Mutations at the interface of a nanobody and a Lactobacillus bombicola ABC transporter protein

The target is an ABC transporter domain-containing protein from Lactobacillus bombicola: MIVETKNLYKEYQKVVSATLFHKKYQQILAVHDVSFQIKAGEHVGLVGLNGSGKSTLIKMILGILQPTSGKVETFGCVPVDNRQKNALKIGVVFGQRSQLRWDLPAMDTFRLNQELYQVPQTSFEQRVRELFQMLDVKDFLFQPVRSLSLGQRMKVEFIAVLIHDPDLIILDEPTIGLDVLSKNSIVHFLKTLTNKTIIFTS

The starting binder is a nanobody of 115 residues: QVQLVESGGGLVQAGGSLRLSCAASGFTSGPIVAAWYRQAPGKEREWVAAIFFDDDDTKYADSVKGRFTISRDNAKNTVYLQMNSLKPEDTAVYYCYVFQRGEYWGQGTQVTVSA

Predicted complex (target, then binder):
């Protein structure tokens, strides 16, 4: 199992009123009784949760948030206790938020990710050459990220996330706002990643 | 240490041609991609052309497509930009760019196209 949850719950306190001297709180149940298993190599869609529930579940799988109750395991271990180790094997793409540096060409982000994840130079060179062809990005690699269309930006986001060759890829609404042709191109690319575990939301 | 030296710039009349060269030294392995950028006074630097070293694939900005040709000579470790049918709006400082282990830039060469 790459990801496993059992009776997973997460609650928040939300401020519902505030005065100069006092705040009132309400409990919000973002994840309610979620159980599932994901095997290595599976491409799995998460459905049935609202947007805040999906994001909260992703954060617990990553080890950013601790569950209120229940269990979550990622790579066979507790995510909050293994965040740094697991991060070396996980890639995350947010369709509504860019992790790219919007004033710089995409190449700058690829090099920074190489350094961050300590990717050997020969592996990095081979991987970017393969990804440039697979995603057909050569026409727009040299422009600042801010000048890219949403479809172009998503392709570059995928390359950035794949620099360190993760075992688990988490995609939060990766095709939202894309036209039909861009959406189909992205879905086709993801299907070619047969040796990767993919969790996507939509 | 990687060094890039541009040459071939100058003054030319509209409709004329120039060939820019970028001599590269200090590479321990072949680059992934080389490119030319340009910057006109008061404008942001913009991409012009690129060549990918694995398959010699070339890409061009729309403003220069059909007029400019990027190429390379592996024996001389040099990248070229052949600029034909030059226009006054092509006036700029042209910079060589190489990506290999990081990003490397030349110091630039001036191209001036008179009406």
């Amino acid at each position: 199992m790459i990801v496993e949850t059992k009776n997973l719950y997460k609650e928040y306190q939300k401020v519902v009123s505030a005065t100069l001297f006092h705040k009132k709180y309400q409990q919000i149940l973002a994840v309610h009784d979620v159980s599932f298993q994901i095997k290595a190599g599976e491409h799995v869609g998460l459905v049935g949760l609202n947007g805040s529930g999906k994001s909260t579940l992703i954060k617990m799988i990553l080890g950013i948030l601790q569950p209120t109750s229940g269990k979550v395991e990622t790579f066979g271990c507790v995510p909050v206790d293994n965040r740094q180790k697991n991060a070396l094997k996980i890639g995350v793409v947010f369709g509504q938020r860019s992790q790219l540096r919007w004033d710089l060409p995409a190449m700058d982000t690829f090099r920074l990710n190489q350094e961050l994840y300590q990717v050997p130079q020969t592996s990095f060179e081979q991987r970017v050459r393969e990804l440039f062809q697979m995603l057909d990005v050569k026409d727009f690699l040299f422009q600042p990220v801010r000048s890219l269309s949403l479809g172009q930006r998503m392709k570059v986001e995928f390359i950035a996330v794949l620099i360190h060759d993760p075992d688990l890829i988490i995609l939060d609404e990766p095709t939202i706002g894309l036209d039909v042709l861009s959406k189909n191109s992205i879905v086709h690319f993801l299907k070619t990643l047969t040796n990767k575990t993919i969790i996507f939301t939509s | 240490q990687v060094q890039l030296v541009e040459s071939g710039g100058g003054l030319v009349q509209a409709g004329g041609s120039l060939r820019l060269s970028c001599a590269a030294s200090g590479f321990t392995s072949g680059p992934i991609v080389a490119a030319w950028y340009r910057q006109a006074p008061g404008k942001e630097r913009e991409w012009v052309a690129a060549i990918f070293f694995d398959d010699d694939d070339t890409k061009y900005a729309d403003s220069v497509k059909g007029r400019f040709t990027i190429s390379r000579d592996n024996a001389k470790n040099t990248v070229y930009l052949q600029m034909n049918s030059l226009k006054p709006e092509d006036t700029a400082v042209y910079y060589c760019y190489v990506f290999q282990r990081g990003e490397y830039w030349g110091q630039g060469t001036q191209v001036t196209v008179s009406a």

Residues are numbered sequentially along each chain, not by an antibody scheme. All structures and binding effects here are model predictions, and experiments might show something different.

Let us look at the site. On one side, the target's Phe142 projects from a loop and meets the binder's Val33, Trp47, Ala50 and Phe52, while the target's Lys138, Asp139 and Arg146 form salt bridges with the binder. On the other side, a helical surface carrying Met107, Asp108, Arg111, Gln121, Phe124, Glu125 and Val128 faces the binder's CDR1 and CDR3 loops. Each trial makes one mutation in the running best, which at first is the starting binder.

Trial 1. The variant Phe52 to Met gives a loss of predicted affinity. In CDR2, the phenylalanine ring rests against the target's Phe132, Lys138, Leu141 and Phe142. With methionine, the binder cannot be placed reliably, so we have no new contacts to read. A flexible hydrophobic chain seems a poor substitute for a flat ring.

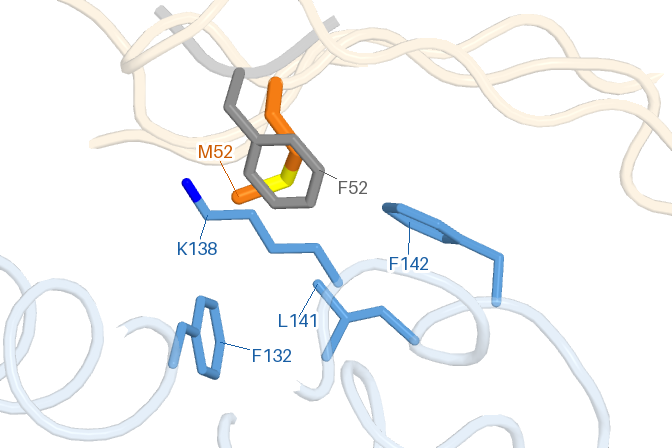
Phe52 to Met, with the old side chain in gray, the new one in orange, and the target's Phe132, Lys138, Leu141 and Phe142 in blue. These views use one predicted model apiece and draw its polar contacts as dashes; the description keeps to bonds found in a majority of the models.

Trial 2. Once Phe52 is changed to Tyr, the predicted interaction with the target is undermined. Tyrosine keeps the ring and adds only a hydroxyl, yet the binding pose becomes uncertain. Perhaps the patch around the target's Phe132 and Leu141 offers that hydroxyl neither room nor a hydrogen-bond partner.

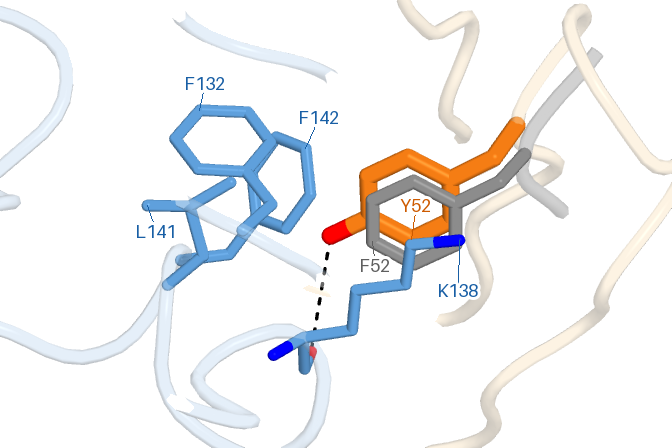
Phe52 to Tyr, beside the target's Phe132, Lys138, Leu141 and Phe142.

Trial 3. Here we examine Phe99 to Tyr, and predicted binding is diminished by it. This CDR3 phenylalanine lies against the target's Met107, Arg111 and Phe124. The tyrosine variant yields no trustworthy complex, so we can only infer that a polar tip is unwelcome on this partly hydrophobic surface.

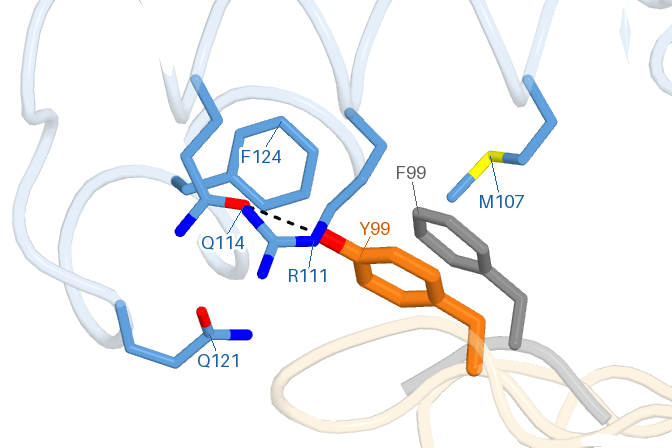
Phe99 to Tyr, with the target's Met107, Arg111, Gln114, Gln121 and Phe124.

Trial 4. Basically, Phe52 to Ala pushes predicted binding downward. A methyl group replaces the side chain that reached the target's Phe132, Leu141 and Phe142, and no dependable pose emerges. The likely cost is the hydrophobic packing that the ring supplied.

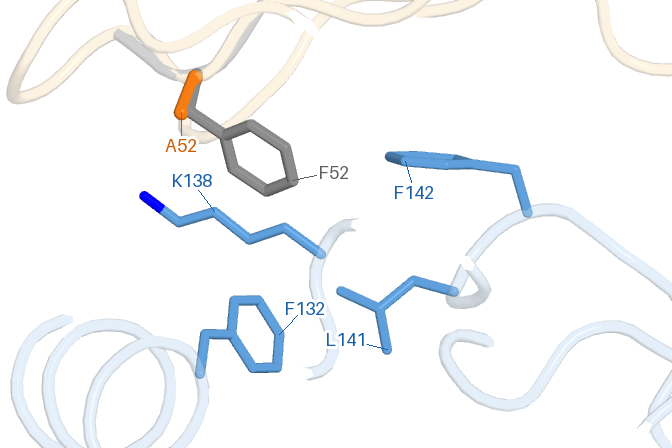
Phe52 to Ala, laid onto the earlier design's pose, with the target's Phe132, Lys138, Leu141 and Phe142.

Trial 5. The binder bearing Arg101 to Thr is predicted to perform like the running best. Arginine in this CDR3 position touches the target's Gln121, and threonine does the same. The long, positive side chain therefore looks dispensable, but with nothing gained the mutation is not kept.

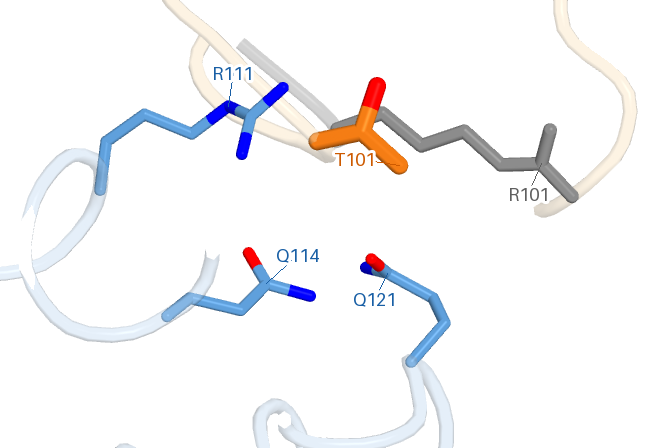
Arg101 to Thr, near the target's Arg111, Gln114 and Gln121.

Trial 6. For the variant Ile32 to Gly, the prediction is a loss of affinity. This CDR1 isoleucine sits against Glu125 and Val128 on a target helix, whereas the glycine variant has no well-defined placement. Glycine removes the side chain and loosens the backbone, and either could contribute.

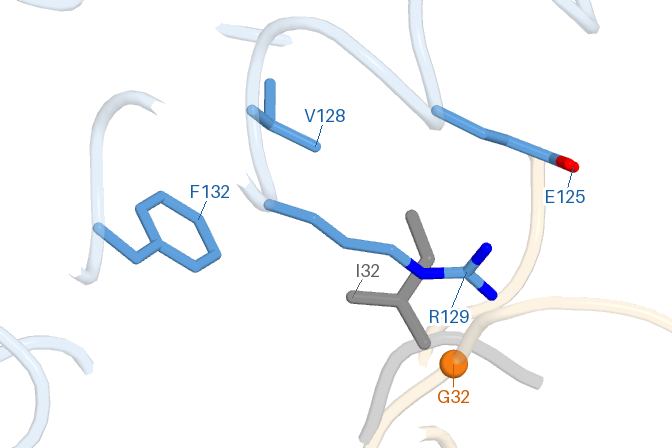
Ile32 to Gly, superimposed on the earlier design's pose, with the target's Glu125, Val128, Arg129 and Phe132.

Trial 7. Once Gly102 is changed to Leu, the modelled interaction is preserved as in the running best. Glycine in this part of CDR3 only grazes the target's Arg111, and the much larger leucine does no more. The added bulk apparently finds little to engage, and Gly102 stays.

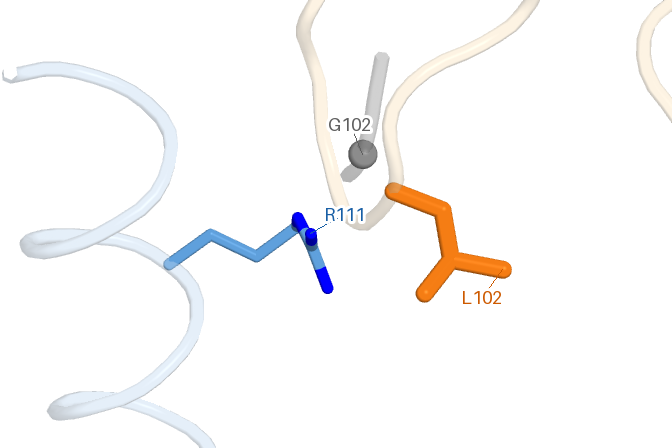
Gly102 to Leu, with the target's Arg111.

Trial 8. Here we examine Phe99 to Trp, which leaves predicted binding essentially unaffected. Tryptophan keeps the contacts with the target's Met107 and Phe124, and trades Arg111 for Val128. Since a larger ring fits, tyrosine's trouble was more plausibly its hydroxyl than its size. We continue with Phe99.

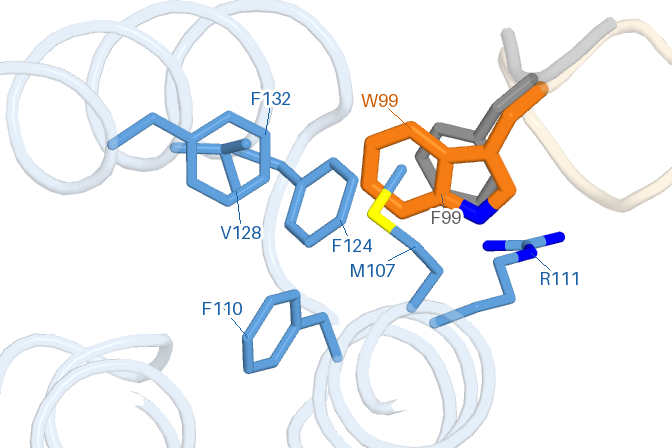
Phe99 to Trp, among the target's Met107, Phe110, Arg111, Phe124, Val128 and Phe132.

Trial 9. Basically, Asp54 to Thr moves predicted binding neither up nor down. Both side chains lean on the target's Arg129 from CDR2, which suggests that this contact does not depend on a negative charge. Asp54 remains.

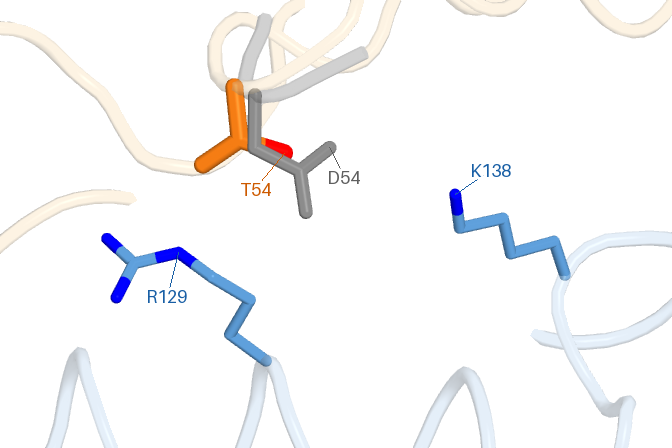
Asp54 to Thr, near the target's Arg129 and Lys138.

Trial 10. The binder bearing Arg101 to Ser outperforms the running best in predicted binding. Serine touches the target's Gln121 just as arginine did, so the local contact does not explain the gain. Elsewhere, the binder's Ile32 now reaches the target's Phe132, and the salt bridge to the target's Lys138 passes from the binder's Asp57 to Asp54. A side chain smaller than threonine may let the binder settle differently. Ser101 is carried forward.

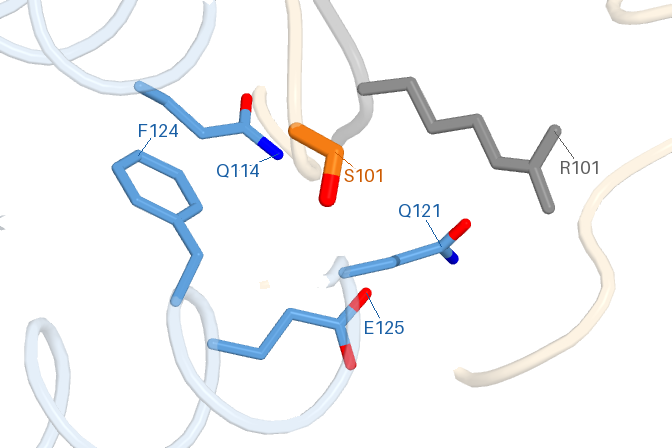
Arg101 to Ser, with the target's Gln114, Gln121, Phe124 and Glu125.

Trial 11. The variant Phe52 to Gln gives a large loss of predicted affinity. A polar amide replaces the ring that lay against the target's Phe132, Leu141 and Phe142, and the complex can no longer be modelled with confidence. Glutamine would presumably have to shed water there while offering little packing in return.

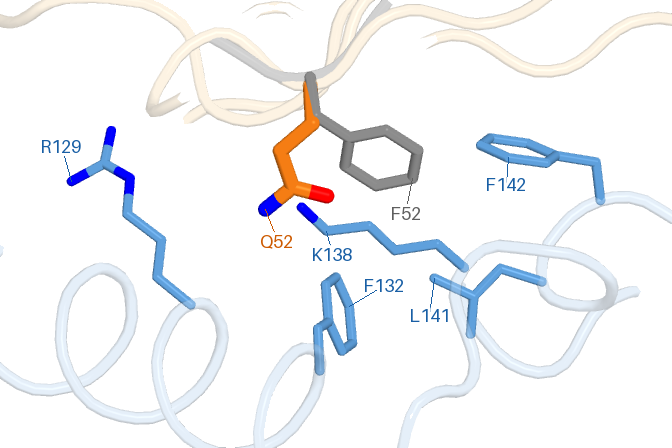
Phe52 to Gln, laid onto the earlier design's pose, with the target's Arg129, Phe132, Lys138, Leu141 and Phe142.

Trial 12. Once Glu103 is changed to Ile, the predicted interaction is greatly strengthened. This CDR3 glutamate forms a salt bridge with the target's Arg111, but it also holds a negative charge close to the target's Asp108. Isoleucine gives up the bridge and nestles against both residues. Relief from repulsion, together with that packing, probably outweighs the lost ion pair. Further away, the binder's Asp57 takes back the Lys138 bridge from Asp54, its Ser29 loses a hydrogen bond to the target's Glu125, and its Ile32 leaves Phe132. Ile103 joins Ser101 in the running best.

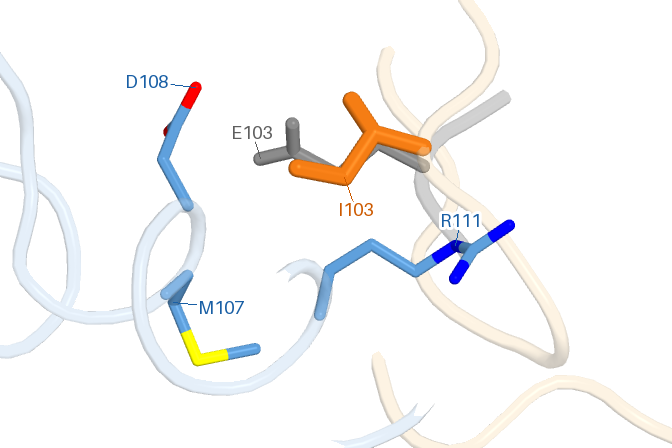
Glu103 to Ile, beside the target's Met107, Asp108 and Arg111.

Trial 13. Here we examine Phe52 to Glu, and predicted binding is sharply diminished. You might expect glutamate to pair with the target's Lys138, which the ring touches, but no reliable pose appears. A charge is probably too costly beside the target's Phe132, Leu141 and Phe142.

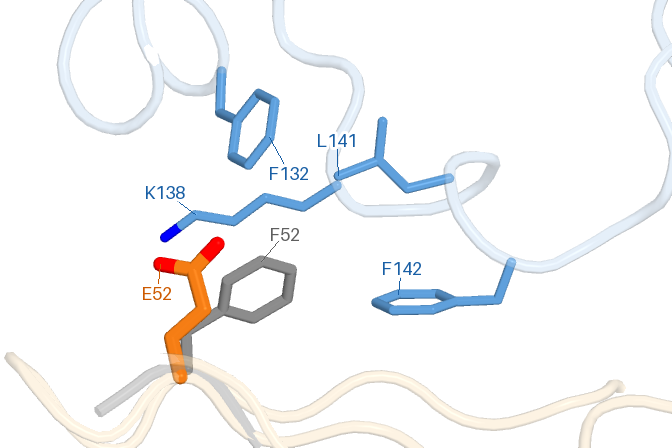
Phe52 to Glu, superimposed on the earlier design's pose, with the target's Phe132, Lys138, Leu141 and Phe142.

Trial 14. Basically, Ser101 to Ala leaves predicted binding where it is. Both residues touch the target's Gln121 and make a backbone hydrogen bond to its Arg111. Serine's hydroxyl thus seems unnecessary, which fits the idea that small size is what matters here. Ser101 is retained.

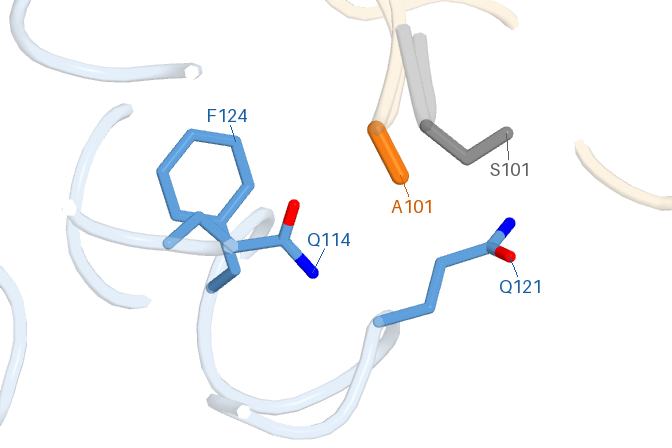
Ser101 to Ala, near the target's Gln114, Gln121 and Phe124.

Trial 15. The binder bearing Ile32 to Arg is predicted to fall far short of the running best. At this stage, isoleucine contacts the target's Phe124, Glu125 and Val128. Arginine keeps only Glu125, now with a salt bridge, while the binder's Tyr97 picks up a contact with the target's Phe142. These additions apparently cannot replace the hydrophobic packing, which glycine would also lack.

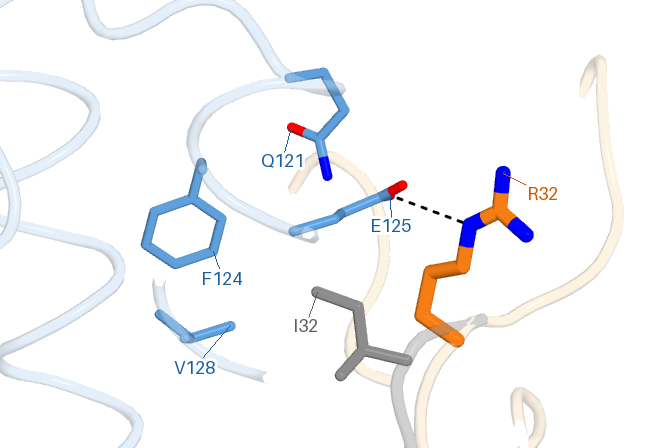
Ile32 to Arg, with the target's Gln121, Phe124, Glu125 and Val128.

Trial 16. For the variant Ile103 to Ser, predicted affinity falls. Serine makes a hydrogen bond to the target's Asp108 but loses isoleucine's packing against Asp108 and Arg111. Serine is also uncharged, so isoleucine's advantage probably comes partly from its nonpolar bulk, beyond the removal of glutamate's charge.

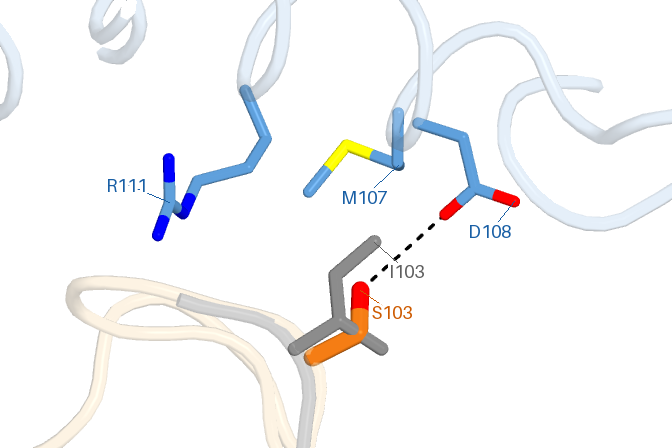
Ile103 to Ser, beside the target's Met107, Asp108 and Arg111.

Trial 17. Once Phe52 is changed to Asn, the predicted interaction is severely undermined, and the binder's position is left in doubt. Asparagine is short and polar, so it is unlikely to cover the target's Phe132, Leu141 and Phe142 as the ring does.

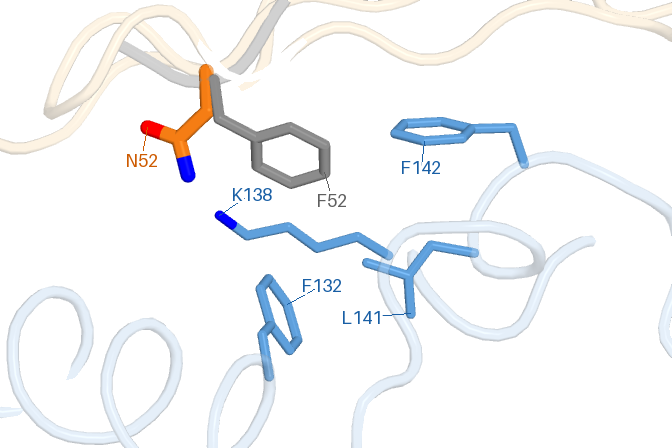
Phe52 to Asn, laid onto the earlier design's pose, with the target's Phe132, Lys138, Leu141 and Phe142.

The best design overall carries Arg101 to Ser and Glu103 to Ile. It is predicted to bind far better than the starting binder, and its interface is modelled with confidence.

Its sequence is: QVQLVESGGGLVQAGGSLRLSCAASGFTSGPIVAAWYRQAPGKEREWVAAIFFDDDDTKYADSVKGRFTISRDNAKNTVYLQMNSLKPEDTAVYYCYVFQSGIYWGQGTQVTVSA

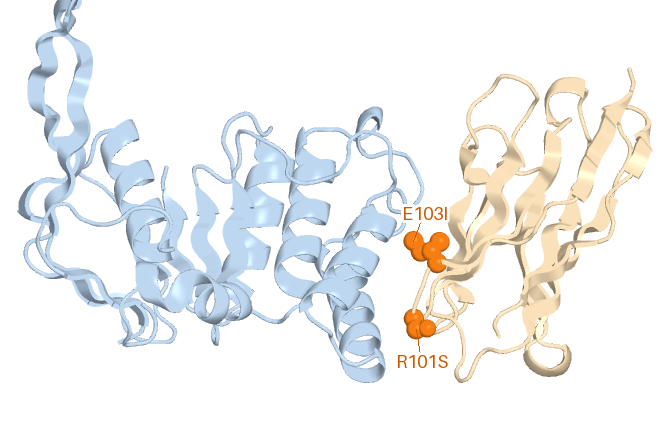
The whole final complex, with the target in pale blue, the binder in pale orange, and the changed side chains, Ser101 and Ile103, as orange spheres.

So what does this target want? The predictions favor hydrophobic anchors on the binder: phenylalanine at 52 against the patch around the target's Phe132 and Phe142, isoleucine at 32 against Phe124 and Val128, and phenylalanine or tryptophan at 99 against Met107 and Phe124. Further along CDR3, they favor a small residue at 101, serine or alanine, and a nonpolar one such as isoleucine at 103. Positions 54 and 102 tolerate the one substitution tried at each.

Around these anchors, the binder's Val33, Tyr37, Trp47 and Ala50 engage the target's Phe142. Salt bridges join the binder's Glu44 to the target's Arg146, Asp55 and Asp57 to Lys138, and Lys59 to Asp139, although no trial mutates these supporting positions.

The predictions disfavor every replacement tried for Phe52, tyrosine at 99, glycine or arginine at 32, and a negative charge at 103 beside the target's Asp108. At both 32 and 103, they favor keeping nonpolar packing over trading it for a salt bridge or a hydrogen bond.